Client: The target is a dinitrogenase iron-molybdenum cofactor biosynthesis protein from an Acidobacteriota bacterium.

Its sequence is: MIVDGKCPVAEGWAVTVVVAKEDKKEEKCIMKVAVSTLGKTMEDKIDPRFGRAQGFVFYDTESGDSEYTGNGENIALAQGAGTQTAQFIADKGVEMVISGHFGPKAAQVLQTAGIQMKEAEPAWTVKEAIEQLVKG

The starting minibinder is: SRRRELIRLLRRLLRAMEELKRRMEKGEVEDEEFRRRARKFLKEAEEVVEEVMEVLSERYDDDEDEDIIDDLADDIEEEIWYARYILR

Predicted complex (target, then binder):
Amino acid sequence: MIVDGKCPVAEGWAVTVVVAKEDKKEEKCIMKVAVSTLGKTMEDKIDPRFGRAQGFVFYDTESGDSEYTGNGENIALAQGAGTQTAQFIADKGVEMVISGHFGPKAAQVLQTAGIQMKEAEPAWTVKEAIEQLVKG
Amino acid sequence: SRRRELIRLLRRLLRAMEELKRRMEKGEVEDEEFRRRARKFLKEAEEVVEEVMEVLSERYDDDEDEDIIDDLADDIEEEIWYARYILR
């Protein structure tokens, strides 16, 4: 259990004994976030849909790097887009996913995978959503 | 069978949702009468899904048709939410 780097949530220099602070709640250090988007970049708008979102920006809170992956295969499904997209997100190993709305089965998959779900204002850009829900 | 009839019903409903979406994207969402009819349709769609899920809640074991119905209901719920968001 080595503090290897700084967690954005635990900003400020200090060796934090994470084990000692787990009493009240499980507060995750959010390192990787997926955000549904109508475009492909941090400056593009949120896609308010989760299951049939156009695609996702994957953002690393430590490095500031981002990467886009399209969601075309799940958009084309006759049914089950929400659960398949949730599985896709879970396979990416993110700690949080941001979208406008999650269907009940999609939410179940994400919750079982230990992934936080946050609902953004659809008018936000990807960058704004991260600033409001992850950093702010 | 009853389950297959429910699947066909939900698939028809999903197709109707897709047509509603197309009309909204073409600009009909600007028309107040369209918006009122759309909201009524969405309420009816929501009620259909709720009734379908109530019918299934007590009788089905691990069944492929039940999984399909669950997936269709989830898809329709997301589409209703999105349509209401557009109509807000």
């Amino acid at each position: 259990m080595i503090v290897d780097g700084k967690c954005p949530v635990a900003e400020g220099w200090a060796v934090t004994v994470v084990v000692a602070k787990e009493d009240k709640k499980e507060e995750k250090c959010i390192m990787k976030v997926a955000v549904s988007t109508l475009g492909k970049t941090m400056e593009d708008k949120i896609d308010p849909r989760f299951g049939r979102a156009q695609g996702f920006v994957f953002y690393d809170t430590e490095s500031g790097d981002s990467e886009y992956t399209g969601n075309g295969e799940n958009i084309a499904l006759a049914q089950g887009a929400g659960t398949q997209t949730a599985q896709f997100i879970a396979d990416k190993g993110v700690e949080m996913v941001i979208s406008g709305h999650f269907g009940p089965k999609a939410a179940q998959v994400l919750q079982t995978a230990g992934i936080q779900m946050k609902e953004a204002e659809p008018a936000w850009t990807v960058k704004e959503a991260i600033e409001q829900l992850v950093k702010g | 069978s009853r389950r297959r009839e429910l699947i066909r019903l939900l698939r028809r409903l999903l197709r109707a949702m897709e047509e509603l979406k197309r009309r909204m994207e073409k600009g009909e969402v600007e028309d107040e009468e369209f918006r009122r009819r759309a909201r009524k349709f969405l309420k009816e769609a929501e009620e259909v899904v709720e009734e379908v899920m109530e019918v299934l809640s007590e009788r089905y074991d691990d069944d492929e048709d039940e999984d399909i119905i669950d997936d269709l209901a989830d898809d329709i719920e997301e589409e209703i939410w999105y349509a209401r968001y557009i109509l807000r």

Consultant: The structures and binding effects are all computed predictions, with no experimental test behind them.

Client: The binder's Asp71, in helix 3, lies against target Gln79 and Gly80 and forms a salt bridge with Lys105. Does mutating aspartate 71 to histidine leave binding unchanged?

Consultant: No, predicted binding goes down. The variant has no reliable modeled placement, so its contacts are unknown, but losing the charge that pairs with Lys105 is a plausible cause.

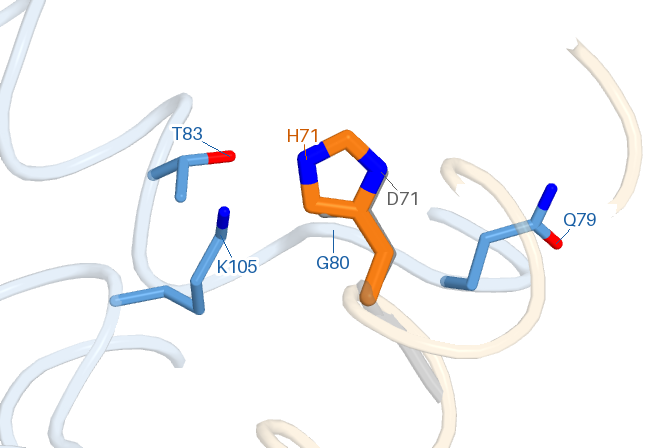
Aspartate 71 to histidine, with the old side chain in gray, the new in orange, and target Gln79, Gly80, Thr83 and Lys105 in blue. In every panel, a dashed line is a polar contact in that particular model; the text goes by what most predictions agree on, which may be fewer bonds.

Client: Next door, binder Asp70 rests on target Lys105. Which way does aspartate 70 to alanine shift affinity?

Consultant: Upward, by prediction, making this the best design so far. Ala70 still touches Lys105, so the contacts don't explain the gain. Perhaps it eases repulsion within a very acidic stretch of the binder.

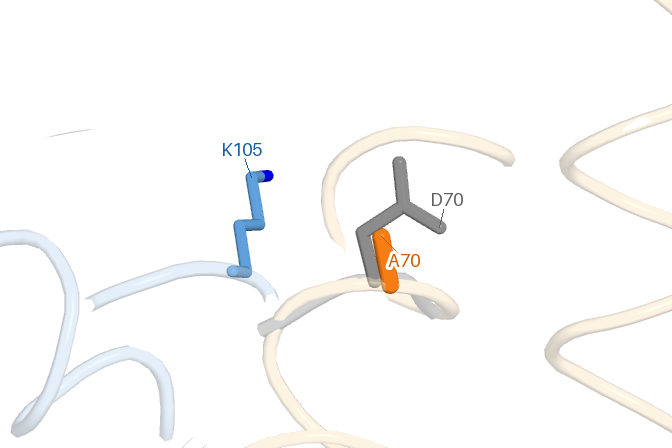
Aspartate 70 to alanine beside target Lys105, with the old binder overlaid on the new pose.

Client: Keeping Ala70, would binding be better or worse after aspartate 74 to threonine plus tyrosine 85 to leucine? Asp74 touches target Gly103 and Lys105, hydrogen-bonding to the latter's backbone, while Tyr85 meets target Pro48 and Pro122.

Consultant: Much worse, the predictions say, with no trustworthy bound arrangement. Threonine may lose the backbone bond and leucine the ring's fit against the prolines, but their effects can't be separated.

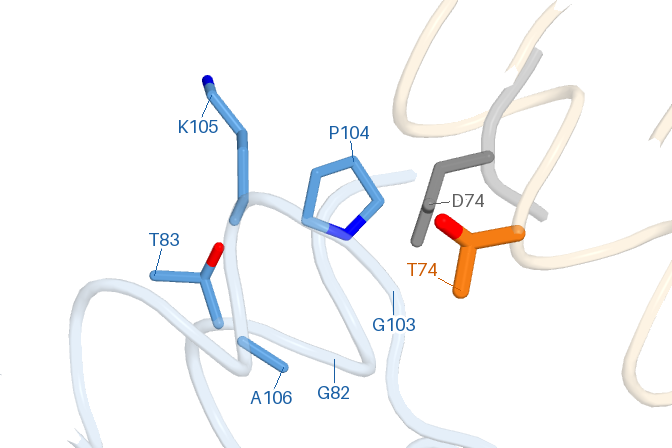
Aspartate 74 to threonine, with target Gly103, Pro104, Lys105 and Ala106.

Client: Binder Glu54, in helix 2, has no lasting target contact. Glu77 hydrogen-bonds to target His101 and lies against it and Pro104. Does glutamate 54 to isoleucine with glutamate 77 to tyrosine leave binding unchanged?

Consultant: No, computed binding falls sharply, and the binder's position becomes uncertain. I suspect the loss of the His101 bond, though Ile54 may contribute.

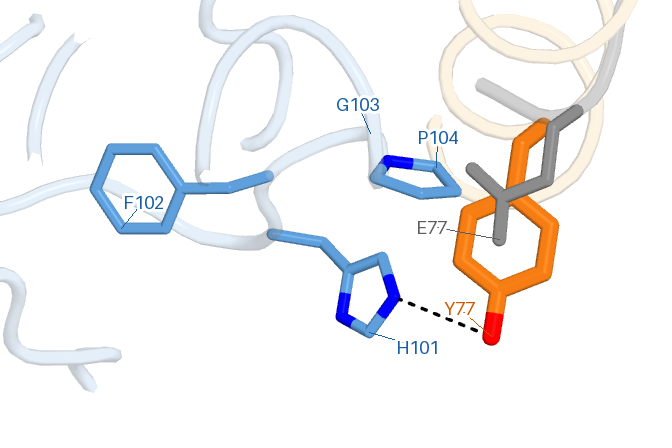
Glutamate 77 to tyrosine, with target His101 through Pro104.

Client: Predict the direction for glutamate 58 to proline with glutamate 77 to arginine. Glu58 sits in a binder loop without steady target contact, and Glu77 is again the partner of target His101.

Consultant: Steeply downward in predicted affinity, with no dependable complex. Arginine reverses the charge facing His101 and proline constrains the loop, so either could be responsible.

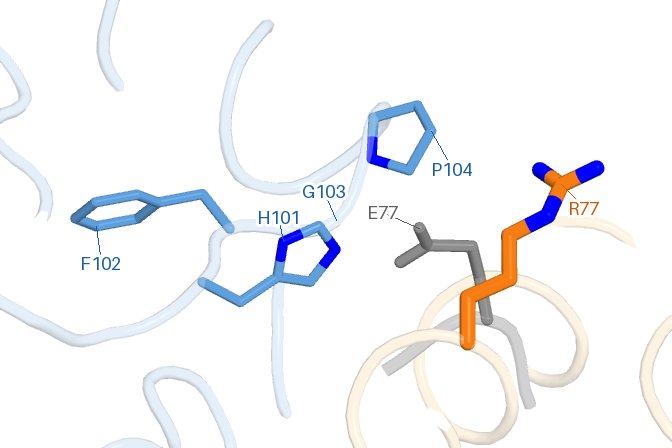
Glutamate 77 to arginine, with target His101 through Pro104.

Client: In the best design so far, Asp71 hydrogen-bonds to target Thr83, besides touching Gln79 and Gly80 and pairing with Lys105. Would binding be better or worse after aspartate 71 to asparagine?

Consultant: Worse, as modeled. Asn71 keeps Gly80 and the Thr83 bond but loses Gln79 and the salt bridge, while binder Glu79 gains a bridge to target Arg52. Asparagine is nearly aspartate's shape but neutral, so this result, like the histidine one, suggests the charge matters.

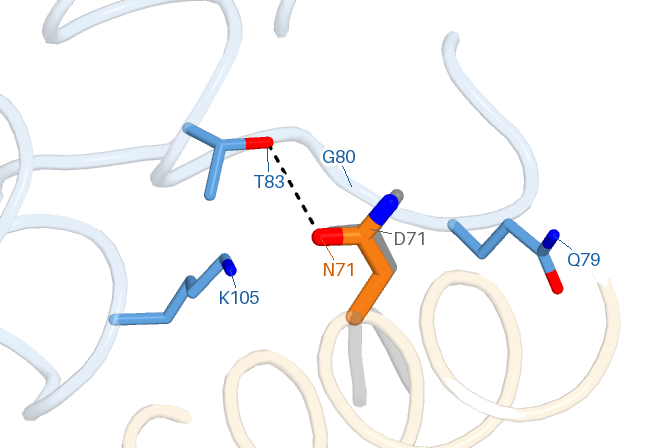
Aspartate 71 to asparagine, with target Gln79, Gly80, Thr83 and Lys105.

Client: Arg11, in the binder's helix 1, only grazes target Gln79. Does arginine 11 to glutamine leave binding unchanged?

Consultant: Yes, predicted binding is about the same, and Arg11 stays. Gln11 makes no steady target contact, and binder Glu79 again picks up target Arg52. The arginine's glancing contact seems dispensable.

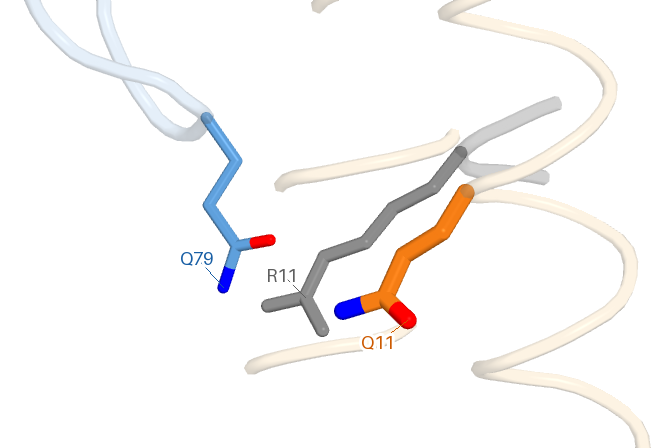
Arginine 11 to glutamine, with target Gln79.

Client: Which way does affinity move with alanine 70 to serine and glutamate 77 to asparagine? Ala70 touches target Lys105, and Glu77 holds target His101 and Pro104.

Consultant: It is expected to drop greatly, and no clear binding mode emerges. Asparagine may be too short to reach His101. These Glu77 replacements all fare badly, but each comes with a second mutation, so the evidence is indirect.

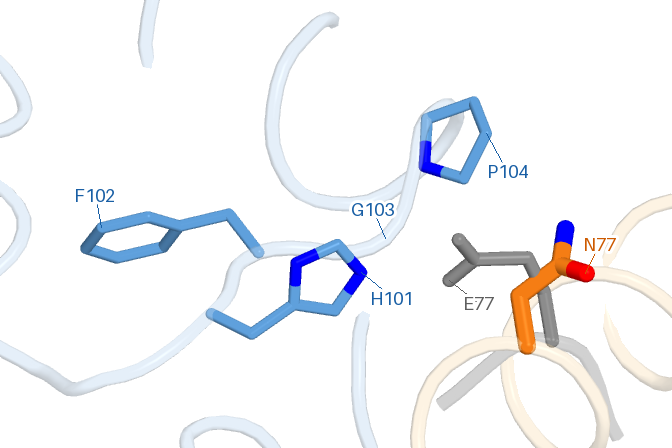
Glutamate 77 to asparagine, with target His101 through Pro104.

Client: Binder Glu79, in helix 3, just brushes target Arg52. Would binding be better or worse after glutamate 79 to lysine?

Consultant: Worse, according to the prediction. Lys79 puts a positive charge near Arg52, and the repulsion probably outweighs a new hydrogen bond from binder Glu78 to the backbone of target Phe50.

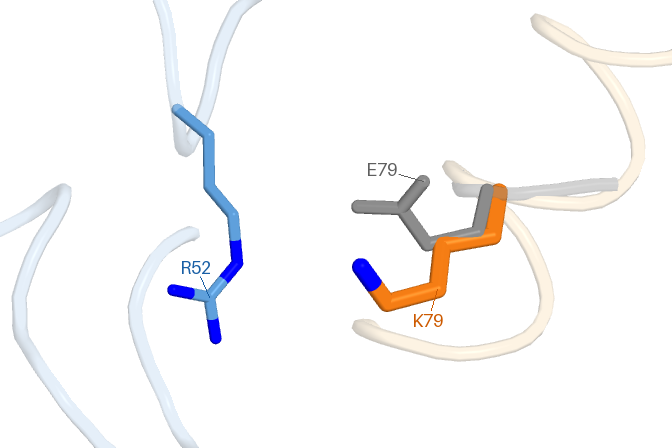
Glutamate 79 to lysine, with target Arg52.

Client: Binder Glu18, in helix 1, makes no consistent target contact. Does glutamate 18 to leucine leave binding unchanged?

Consultant: No, predicted binding goes up, and Leu18 joins Ala70 in the best design so far. It lightly touches target Arg52. Binder Leu14 now meets target Gln79, and binder Asp75 adds contact with target Gly80 and a bond to the Gly82 backbone. A nonpolar side chain here may help the neighboring surfaces settle together.

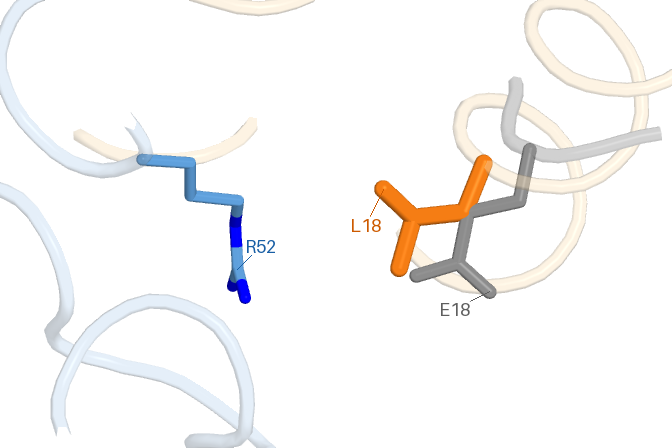
Glutamate 18 to leucine, with target Arg52.

Client: Binder Asp74 now sits against target Gly103 and Lys105 and bonds to the backbone of Lys105 and Ala106. Predict the shift for aspartate 74 to glutamate.

Consultant: Downward; modeled affinity drops a long way. Glu74 keeps those contacts and adds target Pro104, but its neighbors rearrange. Binder Asp71 trades its Thr83 bond for contact with target Gln79, and binder Glu78 gains target Arg49 and Arg52. Binder Leu14 and Asp75 lose their packing on target Gln79 and Gly80, respectively. The extra methylene may push the helix out of register.

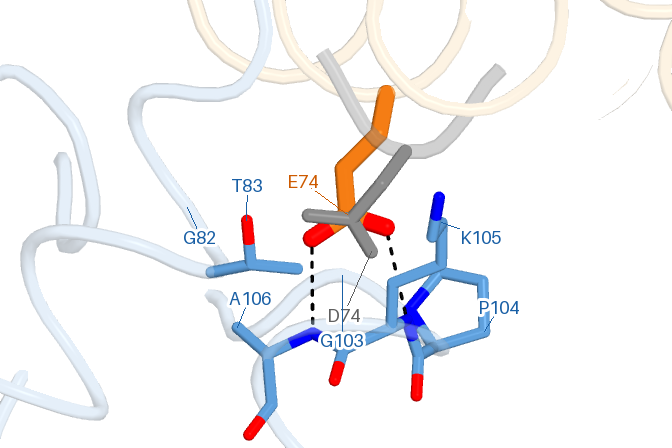
Aspartate 74 to glutamate, with target Thr83 and Gly103 through Ala106.

Client: Back to binder Arg11, which skims target Gln79. Would binding be better or worse after arginine 11 to aspartate?

Consultant: Far worse, in the prediction. Asp11 has no stable target contact, and binder Leu14 loses Gln79. Since neutral glutamine is tolerated, the likely trouble is aspartate itself, which favors helices less and may repel the binder's acidic helix 3.

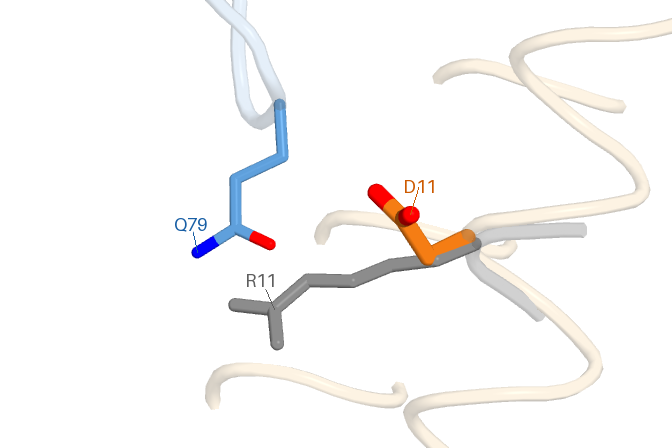
Arginine 11 to aspartate, with target Gln79.

Client: Binder Asp75 pairs with target Arg52, touches Gln79 and Gly80, and bonds to the backbone of Gly80, Ala81 and Gly82. Binder Glu78 rests on target Phe50 and bonds to its backbone and Gly51's. Does aspartate 75 to glutamate with glutamate 78 to glutamine leave binding unchanged?

Consultant: No, computed binding falls heavily, and the binder can't be placed with confidence. Backbone NH groups in loops suit precisely positioned carboxylates, so lengthening one acid or neutralizing the other could spoil the fit.

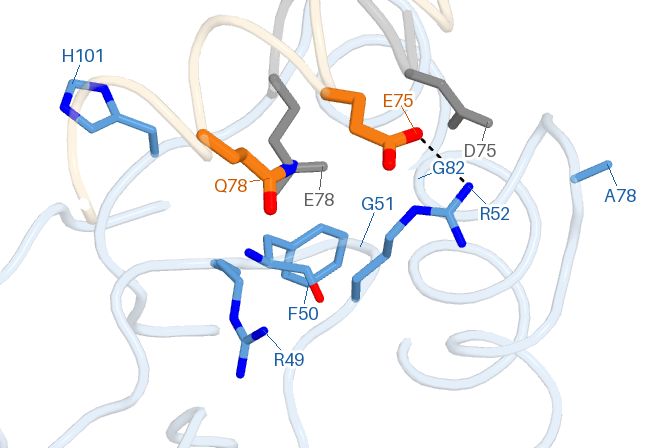
Aspartate 75 to glutamate and glutamate 78 to glutamine, with target Phe50, Gly51, Arg52 and Gly82.

Client: Which direction for aspartate 71 to leucine with aspartate 75 to glutamate? Asp71 engages target Gly80, Thr83 and Lys105, and Asp75 has the network just described.

Consultant: Strongly downward in predicted affinity, again without a credible pose. Leucine can form neither of Asp71's polar interactions, and Glu75 may be too long, though neither mutation is tested alone.

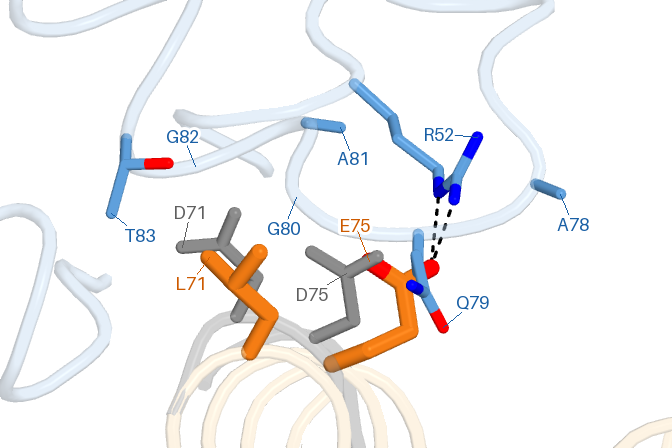
Aspartate 71 to leucine and aspartate 75 to glutamate, with target Arg52 and Ala78 through Thr83.

Client: Would binding be better or worse after leucine 20 to alanine and leucine 72 to tyrosine? Leu20, in helix 1, has no regular target contact, while Leu72, in helix 3, leans on target Gln79.

Consultant: Better, as predicted, so both enter the best design so far. Ala20 still lacks steady contact, and Tyr72 keeps Gln79. Its ring may offer the glutamine a broader surface, but Ala20 could also help by altering the binder's internal packing.

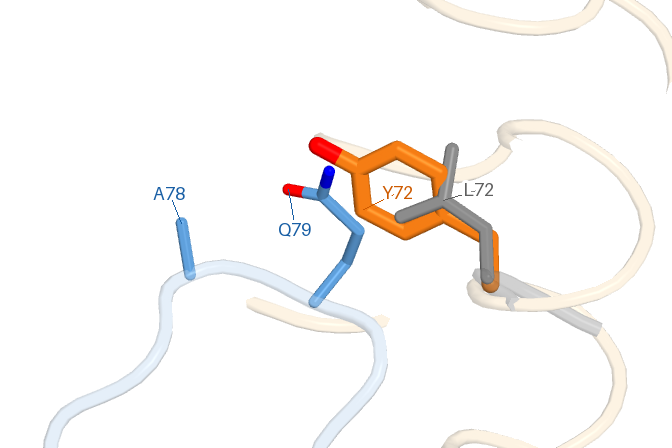
Leucine 72 to tyrosine, with target Ala78 and Gln79.

Client: In this design, Asp74 keeps its hold on target Gly103, Lys105 and Ala106. Does aspartate 74 to glutamate leave binding unchanged here?

Consultant: No, predicted binding again plunges. Glu74 retains the backbone bonds and adds target Pro104, and binder Glu78 gains contacts at target Arg49, Gly51 and Arg52. But binder Ala70 leaves Lys105, and binder Asp71 and Glu77 lose their bonds to target Thr83 and His101. Both results suggest that length matters even when charge is preserved.

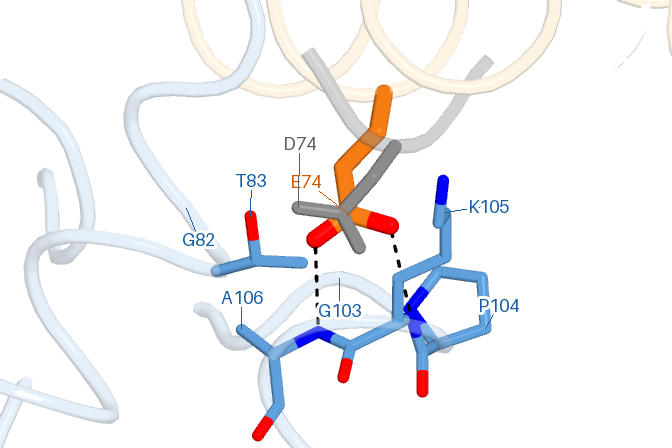
Aspartate 74 to glutamate, with target Gly82, Thr83 and Gly103 through Ala106.

Client: Which design is best overall?

Consultant: The one carrying Leu18, Ala20, Ala70 and Tyr72, predicted to bind far better than the start: SRRRELIRLLRRLLRAMLEAKRRMEKGEVEDEEFRRRARKFLKEAEEVVEEVMEVLSERYDDDEDEDIIADYADDIEEEIWYARYILR

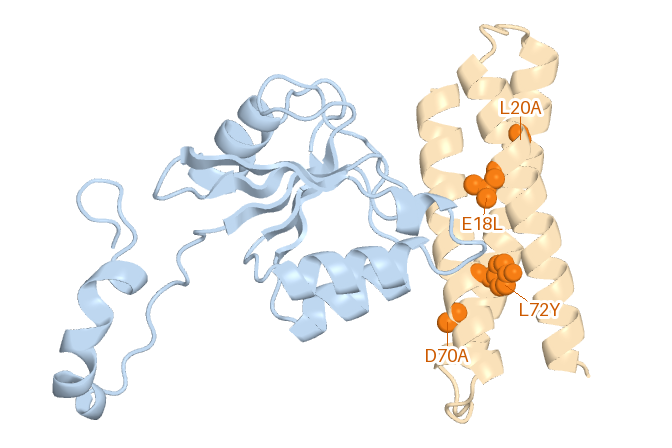
The final complex, with the target pale blue, the binder pale orange and the mutated side chains as orange spheres.

Client: What does this target want from a binder?

Consultant: The predictions favor precisely placed acids along helix 3. The binder's Asp74, Asp75 and Glu78 bond to target backbone at Lys105 and Ala106, Gly80 and Ala81, and Phe50 and Gly51, respectively. Its Asp71 pairs with target Lys105, Glu77 with His101, and Asp75 and Glu79 with Arg52, while Glu25 in helix 1 pairs with Arg49.

Around these, they favor aromatic and nonpolar side chains: binder Trp81, Tyr82 and Tyr85 around target Pro48, Leu14 and Tyr72 on target Gln79, Leu18 on target Arg52, and a small Ala70 by target Lys105. They disfavor lengthening the binder's Asp74, neutralizing Asp71, and placing lysine at 79 or aspartate at 11. Replacing Asp75, Glu77 or Glu78 also looks risky, though that rests on paired mutations alone.